Client: The target is protein GrpE from Acaryochloridaceae: MSEDTKQQETEANTVSHLDESSHHLEESDSVGIGAGIDNSEQESREILEDLAATEGTKDSIDASAADPDLSEHCADSSEALAQLTSEVETLRSQLDERTSQYMRIVADFENFRKRTTREKTELEQRVKRDTLSELLPVIDSFDRARSHIKPQTDSEENIHNSYQGVYKQLVDCLKRIGVSPMRSQGQPFDPNLHEAVMKEPTHEFEEGIVIEELVSGYLLGEQVLRHAMVKVAAPLESDPSAAQEAPEQAENAVSE

The starting minibinder is: SEHMLRIFEGLIEEARQMTEKLRRRARETGSGAFARLYLRLARIMNNAKMGVEVDAAEVRKLL

The two are predicted to dock like this:
Amino acid sequence: MSEDTKQQETEANTVSHLDESSHHLEESDSVGIGAGIDNSEQESREILEDLAATEGTKDSIDASAADPDLSEHCADSSEALAQLTSEVETLRSQLDERTSQYMRIVADFENFRKRTTREKTELEQRVKRDTLSELLPVIDSFDRARSHIKPQTDSEENIHNSYQGVYKQLVDCLKRIGVSPMRSQGQPFDPNLHEAVMKEPTHEFEEGIVIEELVSGYLLGEQVLRHAMVKVAAPLESDPSAAQEAPEQAENAVSE
Amino acid sequence: SEHMLRIFEGLIEEARQMTEKLRRRARETGSGAFARLYLRLARIMNNAKMGVEVDAAEVRKLL
């Protein structure tokens, strides 16, 4: 119990932390892309200002300087600007790629987290169903013995009462974990809850009504744990002759 | 009457065996819900077994 809980809390905390980082980075990605551009633009502006200041100083000094030096220096400044512009574009492209990769990883992690949580829940429910289904045959054995054994002495009556007490306690324990009997007798047949294994012609129930549960059905919460095996009412096959059969003694007297 | 006691003892033993399976499943999964279910069922089975033994003793006194 505690180790599983501790592991679950640790995984939840990790996922929560990454979610916070992912959400924060998404908003920072818009600002971060701008900030990266701003940083590159700030560096470019600073370099351009330095080059402009150098060019301004050279104009003051250039009254004595050779033209090839000025031409080469201007070309160097223009080439430096082109290189910095190209580097900014390259860094922006790399930032976009990294941002896209990061957002893909975040999305994949969120999908993995959701899938893993769902799979864990589904596994827990499946183990619960399988384990509880293994208890049902024992309950069936108690129910069958309870129904078919008729006590004939006071001693047997005491044993039978003790047996019924145990049966009730077993059913109550199952109810506490969410297992409940369907109580299908008298209900309309429902293929989602019942398996019809026998049809009996009868007047006591309308056609399609469950007469009896032959094997009890059980629910685990809202899910069917085991379908009830039921006997379903059918119409009498000899309906036209049923009235004639009923007065059989009277028919002998009249038919003569 | 001894026939009914044998049937009940057999049913109680069958339920005890299934309760032990539940104990193993609770240990394997670490499920607190299965552990609580096991403890309740084990108590019920122990009480039922003791009750059957008392009833059997009372029947033997009458013989």

Consultant: All structures and effects on binding here are a prediction model's presumably reasonable guesses, not measurements.

Client: The first round is M18N, in the binder's first helix. What happens?

Consultant: M18 rests against target E134, L135 and V138. The mutation is predicted to be very damaging, and no reliable binding position emerges. A short, polar asparagine probably cannot cover this largely hydrophobic patch. The starting design remains the baseline.

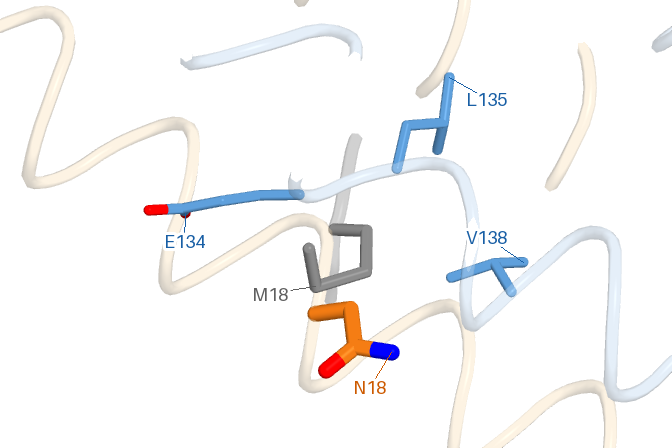
M18N beside target E134, L135 and V138, with the old side chain gray, the new one orange and target residues blue. Each close-up shows one of several predicted models, with close polar atoms joined by dashes; the text counts only contacts that most of the models share.

Client: What about L11Y, on the same helix?

Consultant: L11 nestles among target S141, F142 and Y163. This is a predicted loss, with the binder's placement uncertain. The site may lack room for tyrosine's ring or a partner for its hydroxyl.

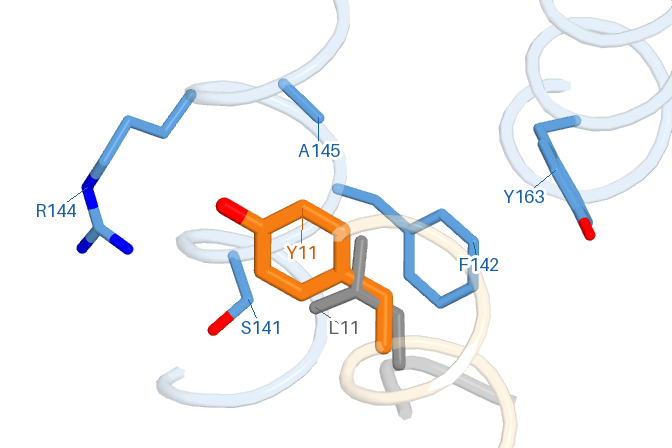
L11Y near target S141, F142, A145 and Y163.

Client: And R25M, farther along?

Consultant: R25 hydrogen-bonds to target T131 and forms a salt bridge with target E134. The predicted effect is strongly negative. There is no dependable complex to inspect, but methionine lacks the charge and hydrogen-bond donors those links require, which is the likely cause.

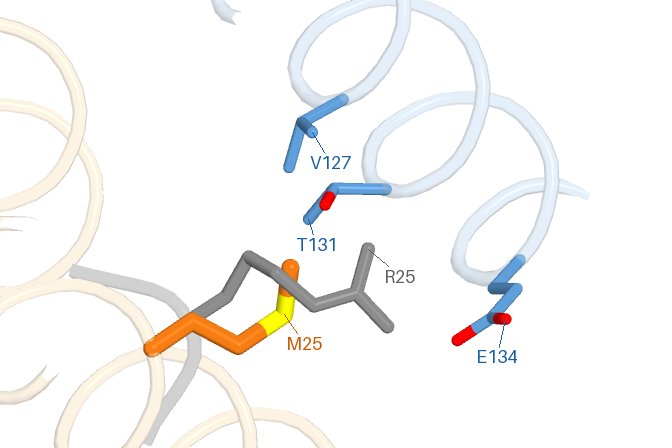
R25M with target V127, T131 and E134.

Client: How does F8P fare?

Consultant: F8, in the first helix, lies against target I159 and Y163. The result is a large predicted loss, with no convincing docking. Proline removes the aromatic ring and a backbone hydrogen-bond donor, so both packing and helix may suffer.

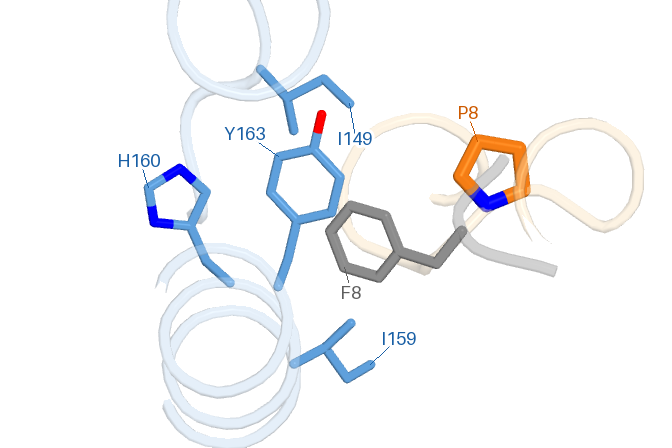
F8P overlaid on the baseline pose, near target I149, I159, H160 and Y163.

Client: What if R40W and L41Y come together, in the second helix?

Consultant: Both original residues touch target C173, and R40 also meets the like-charged target R176. The pair is predicted to be highly damaging and leaves the complex unresolved. Two bulky rings might crowd the interface, though neither can be blamed individually.

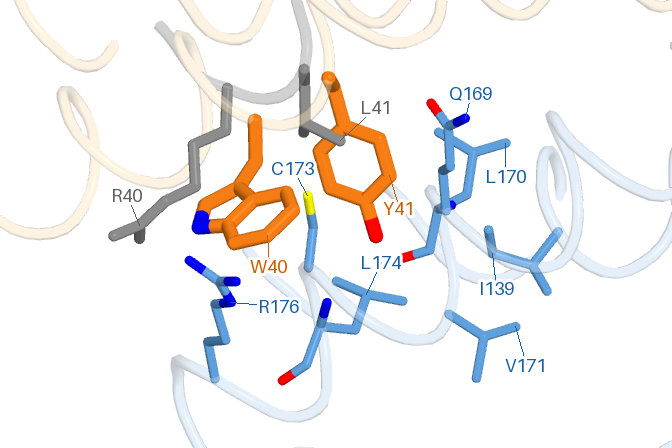
R40W and L41Y overlaid on the baseline pose, near target Q169, L170, C173 and R176.

Client: Back on the first helix, what does L11R do?

Consultant: It replaces the leucine beside target S141, F142 and Y163. The predicted effect is strongly negative, more so than with tyrosine, and no trustworthy arrangement appears. Both replacements are larger and more polar than leucine, and burying a charge probably adds to the cost.

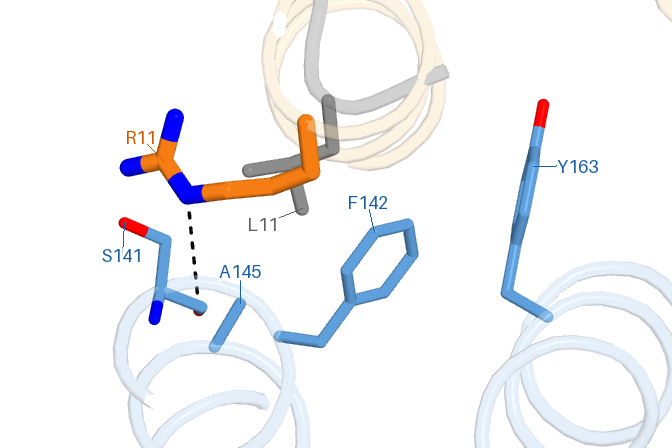
L11R among target S141, F142, A145 and Y163.

Client: And M45R, in the second helix?

Consultant: M45 only grazes target V166 and L170. The mutation brings a large predicted loss, without a clear binding position. Arginine's charge may be unwelcome in these nonpolar surroundings.

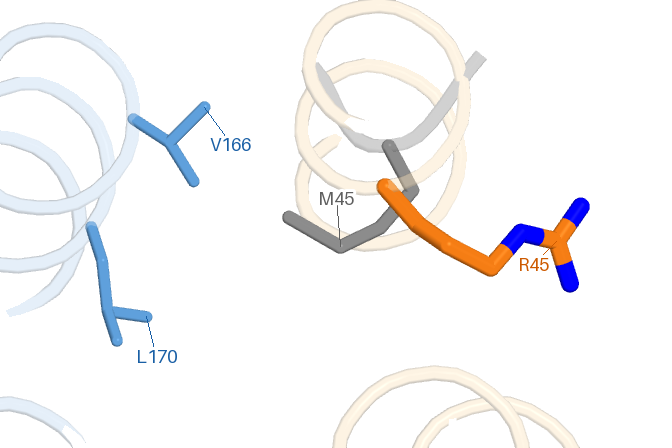
M45R next to target V166 and L170.

Client: How about L22R with R40K?

Consultant: L22, in the first helix, brushes target T131, while R40 meets target C173 and R176. Together the mutations are predicted to be very damaging, and the docking is uncertain. Lysine preserves the charge at position 40, making L22R the likelier cause, but this round cannot separate them.

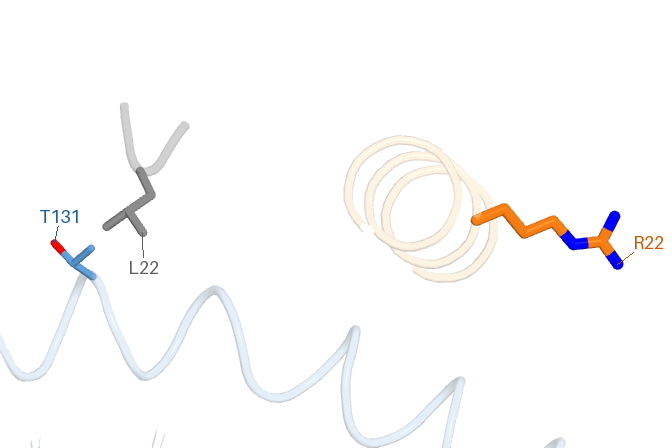
L22R overlaid on the baseline pose, beside target T131.

Client: What does R40V do alone?

Consultant: It removes the arginine lying against target C173 and R176. The predicted effect is negative, with no settled placement. Any relief from charge repulsion is apparently outweighed, perhaps because valine has less reach and suits helices less well.

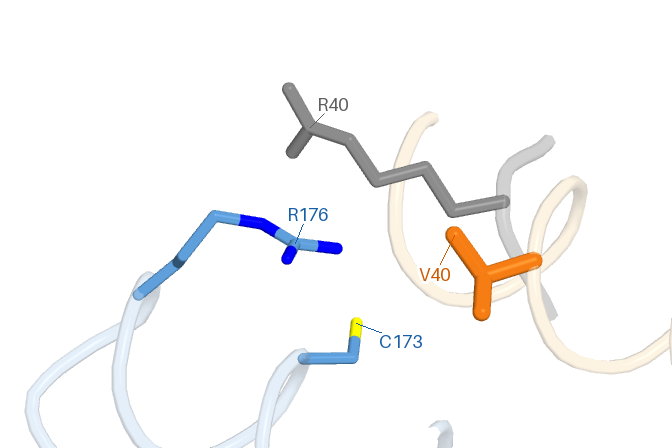
R40V with target C173 and R176.

Client: And T29N?

Consultant: T29, near the end of the first helix, makes marginal contact with target V127. This is a predicted loss, and the complex is poorly defined. So faint a contact does not explain the result.

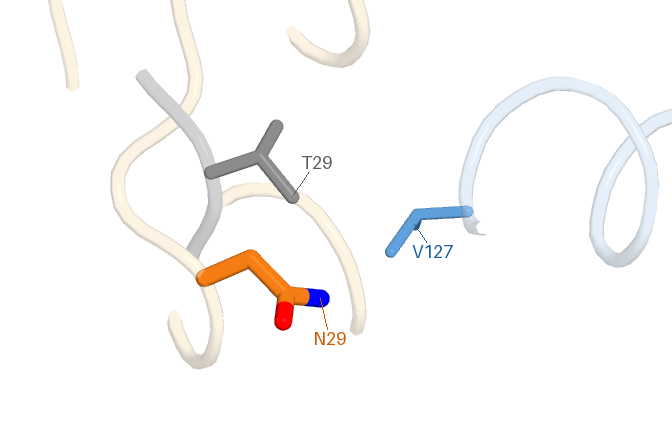
T29N near target V127.

Client: What happens with F8D?

Consultant: The ring that meets target I159 and Y163 gives way to aspartate. A large predicted loss follows, with no credible docking. Like proline, aspartate supplies little nonpolar surface, suggesting that this position needs hydrophobic bulk.

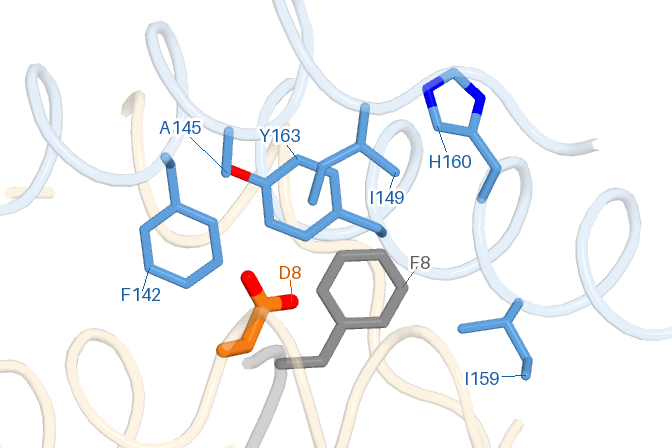
F8D overlaid on the baseline pose, near target F142, I149, I159 and Y163.

Client: And L22K by itself?

Consultant: L22 has only that light touch on target T131. The mutation is predicted to be severely damaging, leaving the binder's position in doubt. Target contacts hardly account for this. The leucine may support the binder's own fold, which would also fit the round containing L22R.

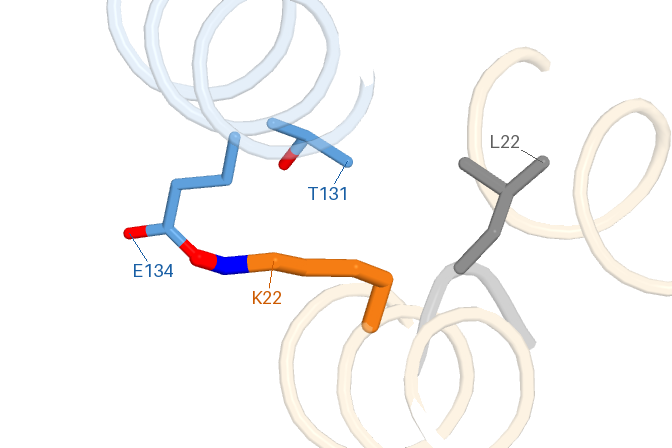
L22K beside target T131 and E134.

Client: What about A33E with F34L, early in the second helix?

Consultant: A33 skims target I177, while F34 presses against target V127, K128, T131 and I177. The pair is predicted to be strongly advantageous and becomes the baseline. E33 forms a salt bridge with target K128, and L34 keeps only light contacts. Elsewhere, binder I12 now meets target F142 and V166, and binder T29 settles against target V127. The new charge pair may help, or the smaller leucine may let the helices seat better, but neither mutation is isolated.

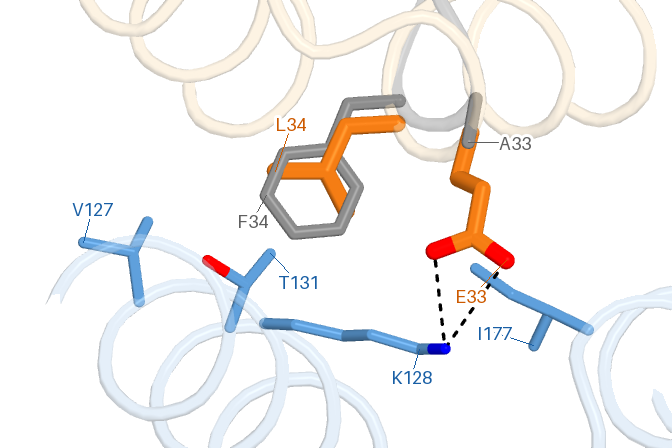
A33E and F34L with target V127, K128, T131 and I177.

Client: On that baseline, what does H3P do?

Consultant: H3, at the start of the first helix, has no consistent target contact. The mutation is predicted to be tolerated, with essentially no change, and is not carried forward. P3 makes no lasting contact either. Binder M4 gains contact with target H160, while binder F8 loses a backbone hydrogen bond to target Y163. Proline is probably easier to accommodate in a helix's first turn.

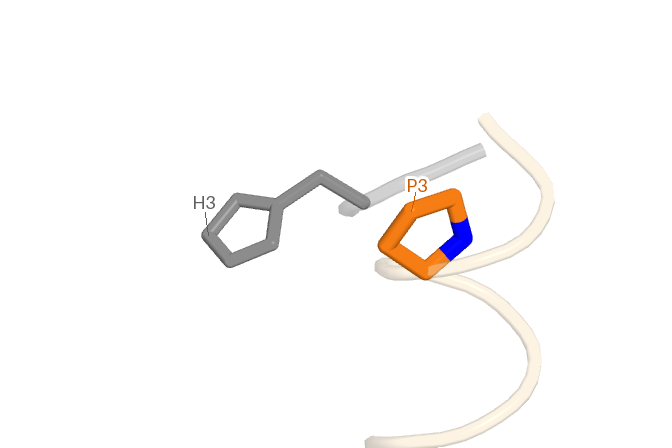
H3P, with no target residue close enough to draw.

Client: And F8P on this baseline?

Consultant: Here F8 touches target F142, S162, Y163 and V166, with that backbone hydrogen bond to Y163. The predicted effect is negative. P8 merely brushes Y163, and the binder shifts. It gains some contacts, but its S1 loses target E156 and its M4 loses target I149. The missing ring and a strained helix are again plausible causes.

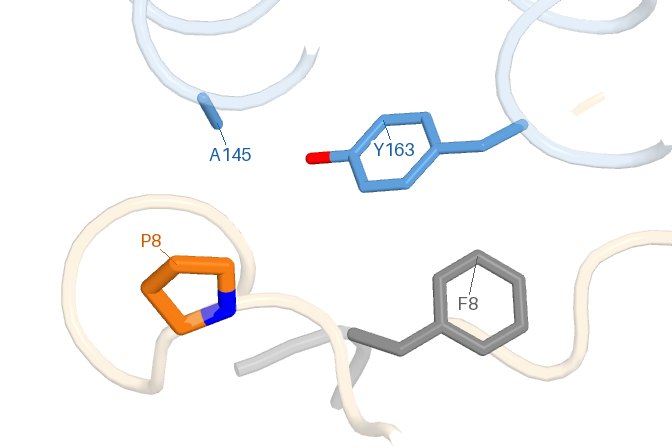
F8P near target A145 and Y163, with the old binder overlaid on the new pose.

Client: How do R25M and M45I fare together?

Consultant: R25 touches target V127, hydrogen-bonds to T131 and pairs with E134, while M45 grazes target V166 and L170. The outcome is a large predicted loss. M25 retains only V127, I45 just reaches L170, and binder I12 loses target F142 and V166. Given the earlier R25M result, the lost polar links probably matter, while the share of M45I is unknown.

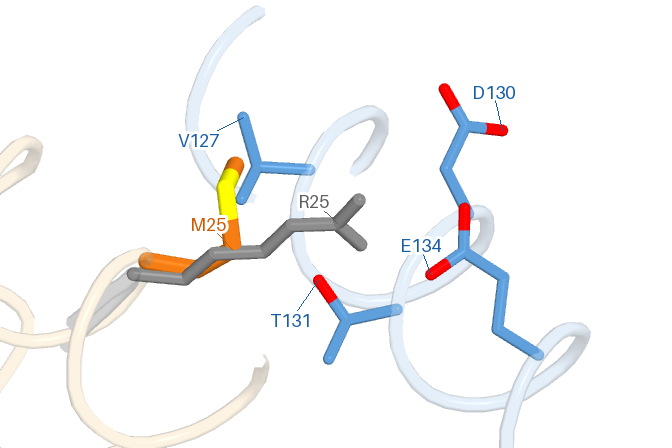
R25M beside target V127, D130, T131 and E134.

Client: What about R25Q?

Consultant: This replaces the same arginine at target V127, T131 and E134, and is predicted to be damaging. Q25 rests against T131 without the hydrogen bond or salt bridge. Despite new contacts elsewhere, binder F8 and I12 both lose target V166. Polarity alone seems a poor substitute for arginine's charge and reach.

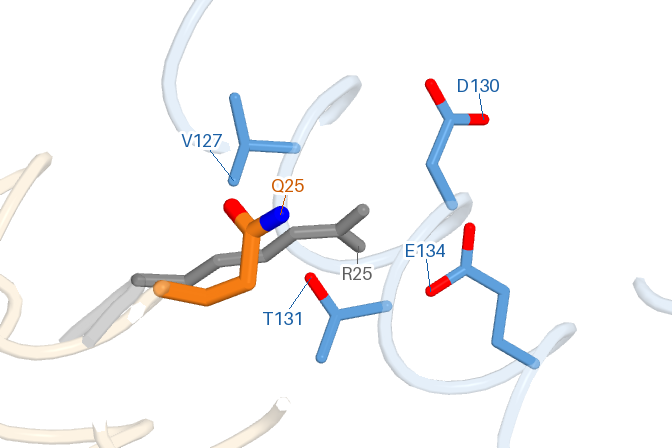
R25Q with target V127, D130, T131 and E134.

Client: And T29I?

Consultant: In the baseline, T29 leans on target V127. This is a predicted gain, and it is carried forward. I29 itself has no persistent target contact, but the binder shifts. Its I7 gains target A145 and its F8 gains target I149 and I159, while its S1, M4 and L5 give up some contacts. The benefit looks indirect, perhaps because isoleucine favors a helix more than threonine does, whereas asparagine does not.

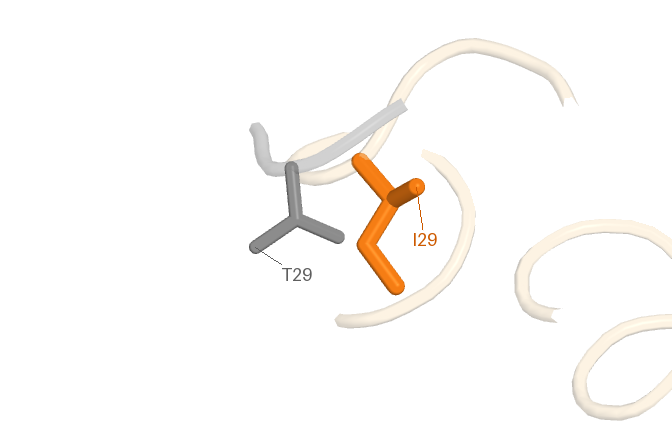
T29I with the old binder overlaid on the new pose and no target residue close enough to draw.

Client: Which design comes out best overall?

Consultant: The one carrying T29I, A33E and F34L, a large predicted gain over the start, with a confidently modelled interface: SEHMLRIFEGLIEEARQMTEKLRRRAREIGSGELARLYLRLARIMNNAKMGVEVDAAEVRKLL

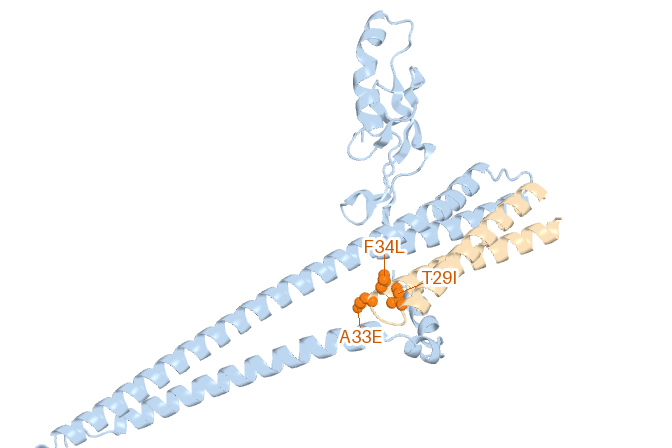
The final complex, with the target pale blue, the binder pale orange and side chains that differ from the start as orange spheres.

Client: So what does this target want from a binder?

Consultant: The predictions favor a hydrophobic stripe on the first helix: aromatic F8 against target I149, I159 and Y163, compact L11 against target F142 and Y163, and long, nonpolar M18 against target L135 and V138. Beyond that stripe, they favor positively charged R25 opposite target E134.

On the second helix, L41, I44 and M45 cover nonpolar target residues including L135, C173 and I177 in the final model. E33 and L34 are favored as a pair, although the salt bridge to target K128 is absent from that model, and I29 seems to help indirectly.

The predictions argue against proline or aspartate at binder position 8, larger polar residues at 11, a short polar one at 18, neutral ones at 25, asparagine at 29 and valine at 40. They also disfavor paired aromatics at 40 and 41, and positive charge at 22 or 45, even though those two positions scarcely touch the target at the start.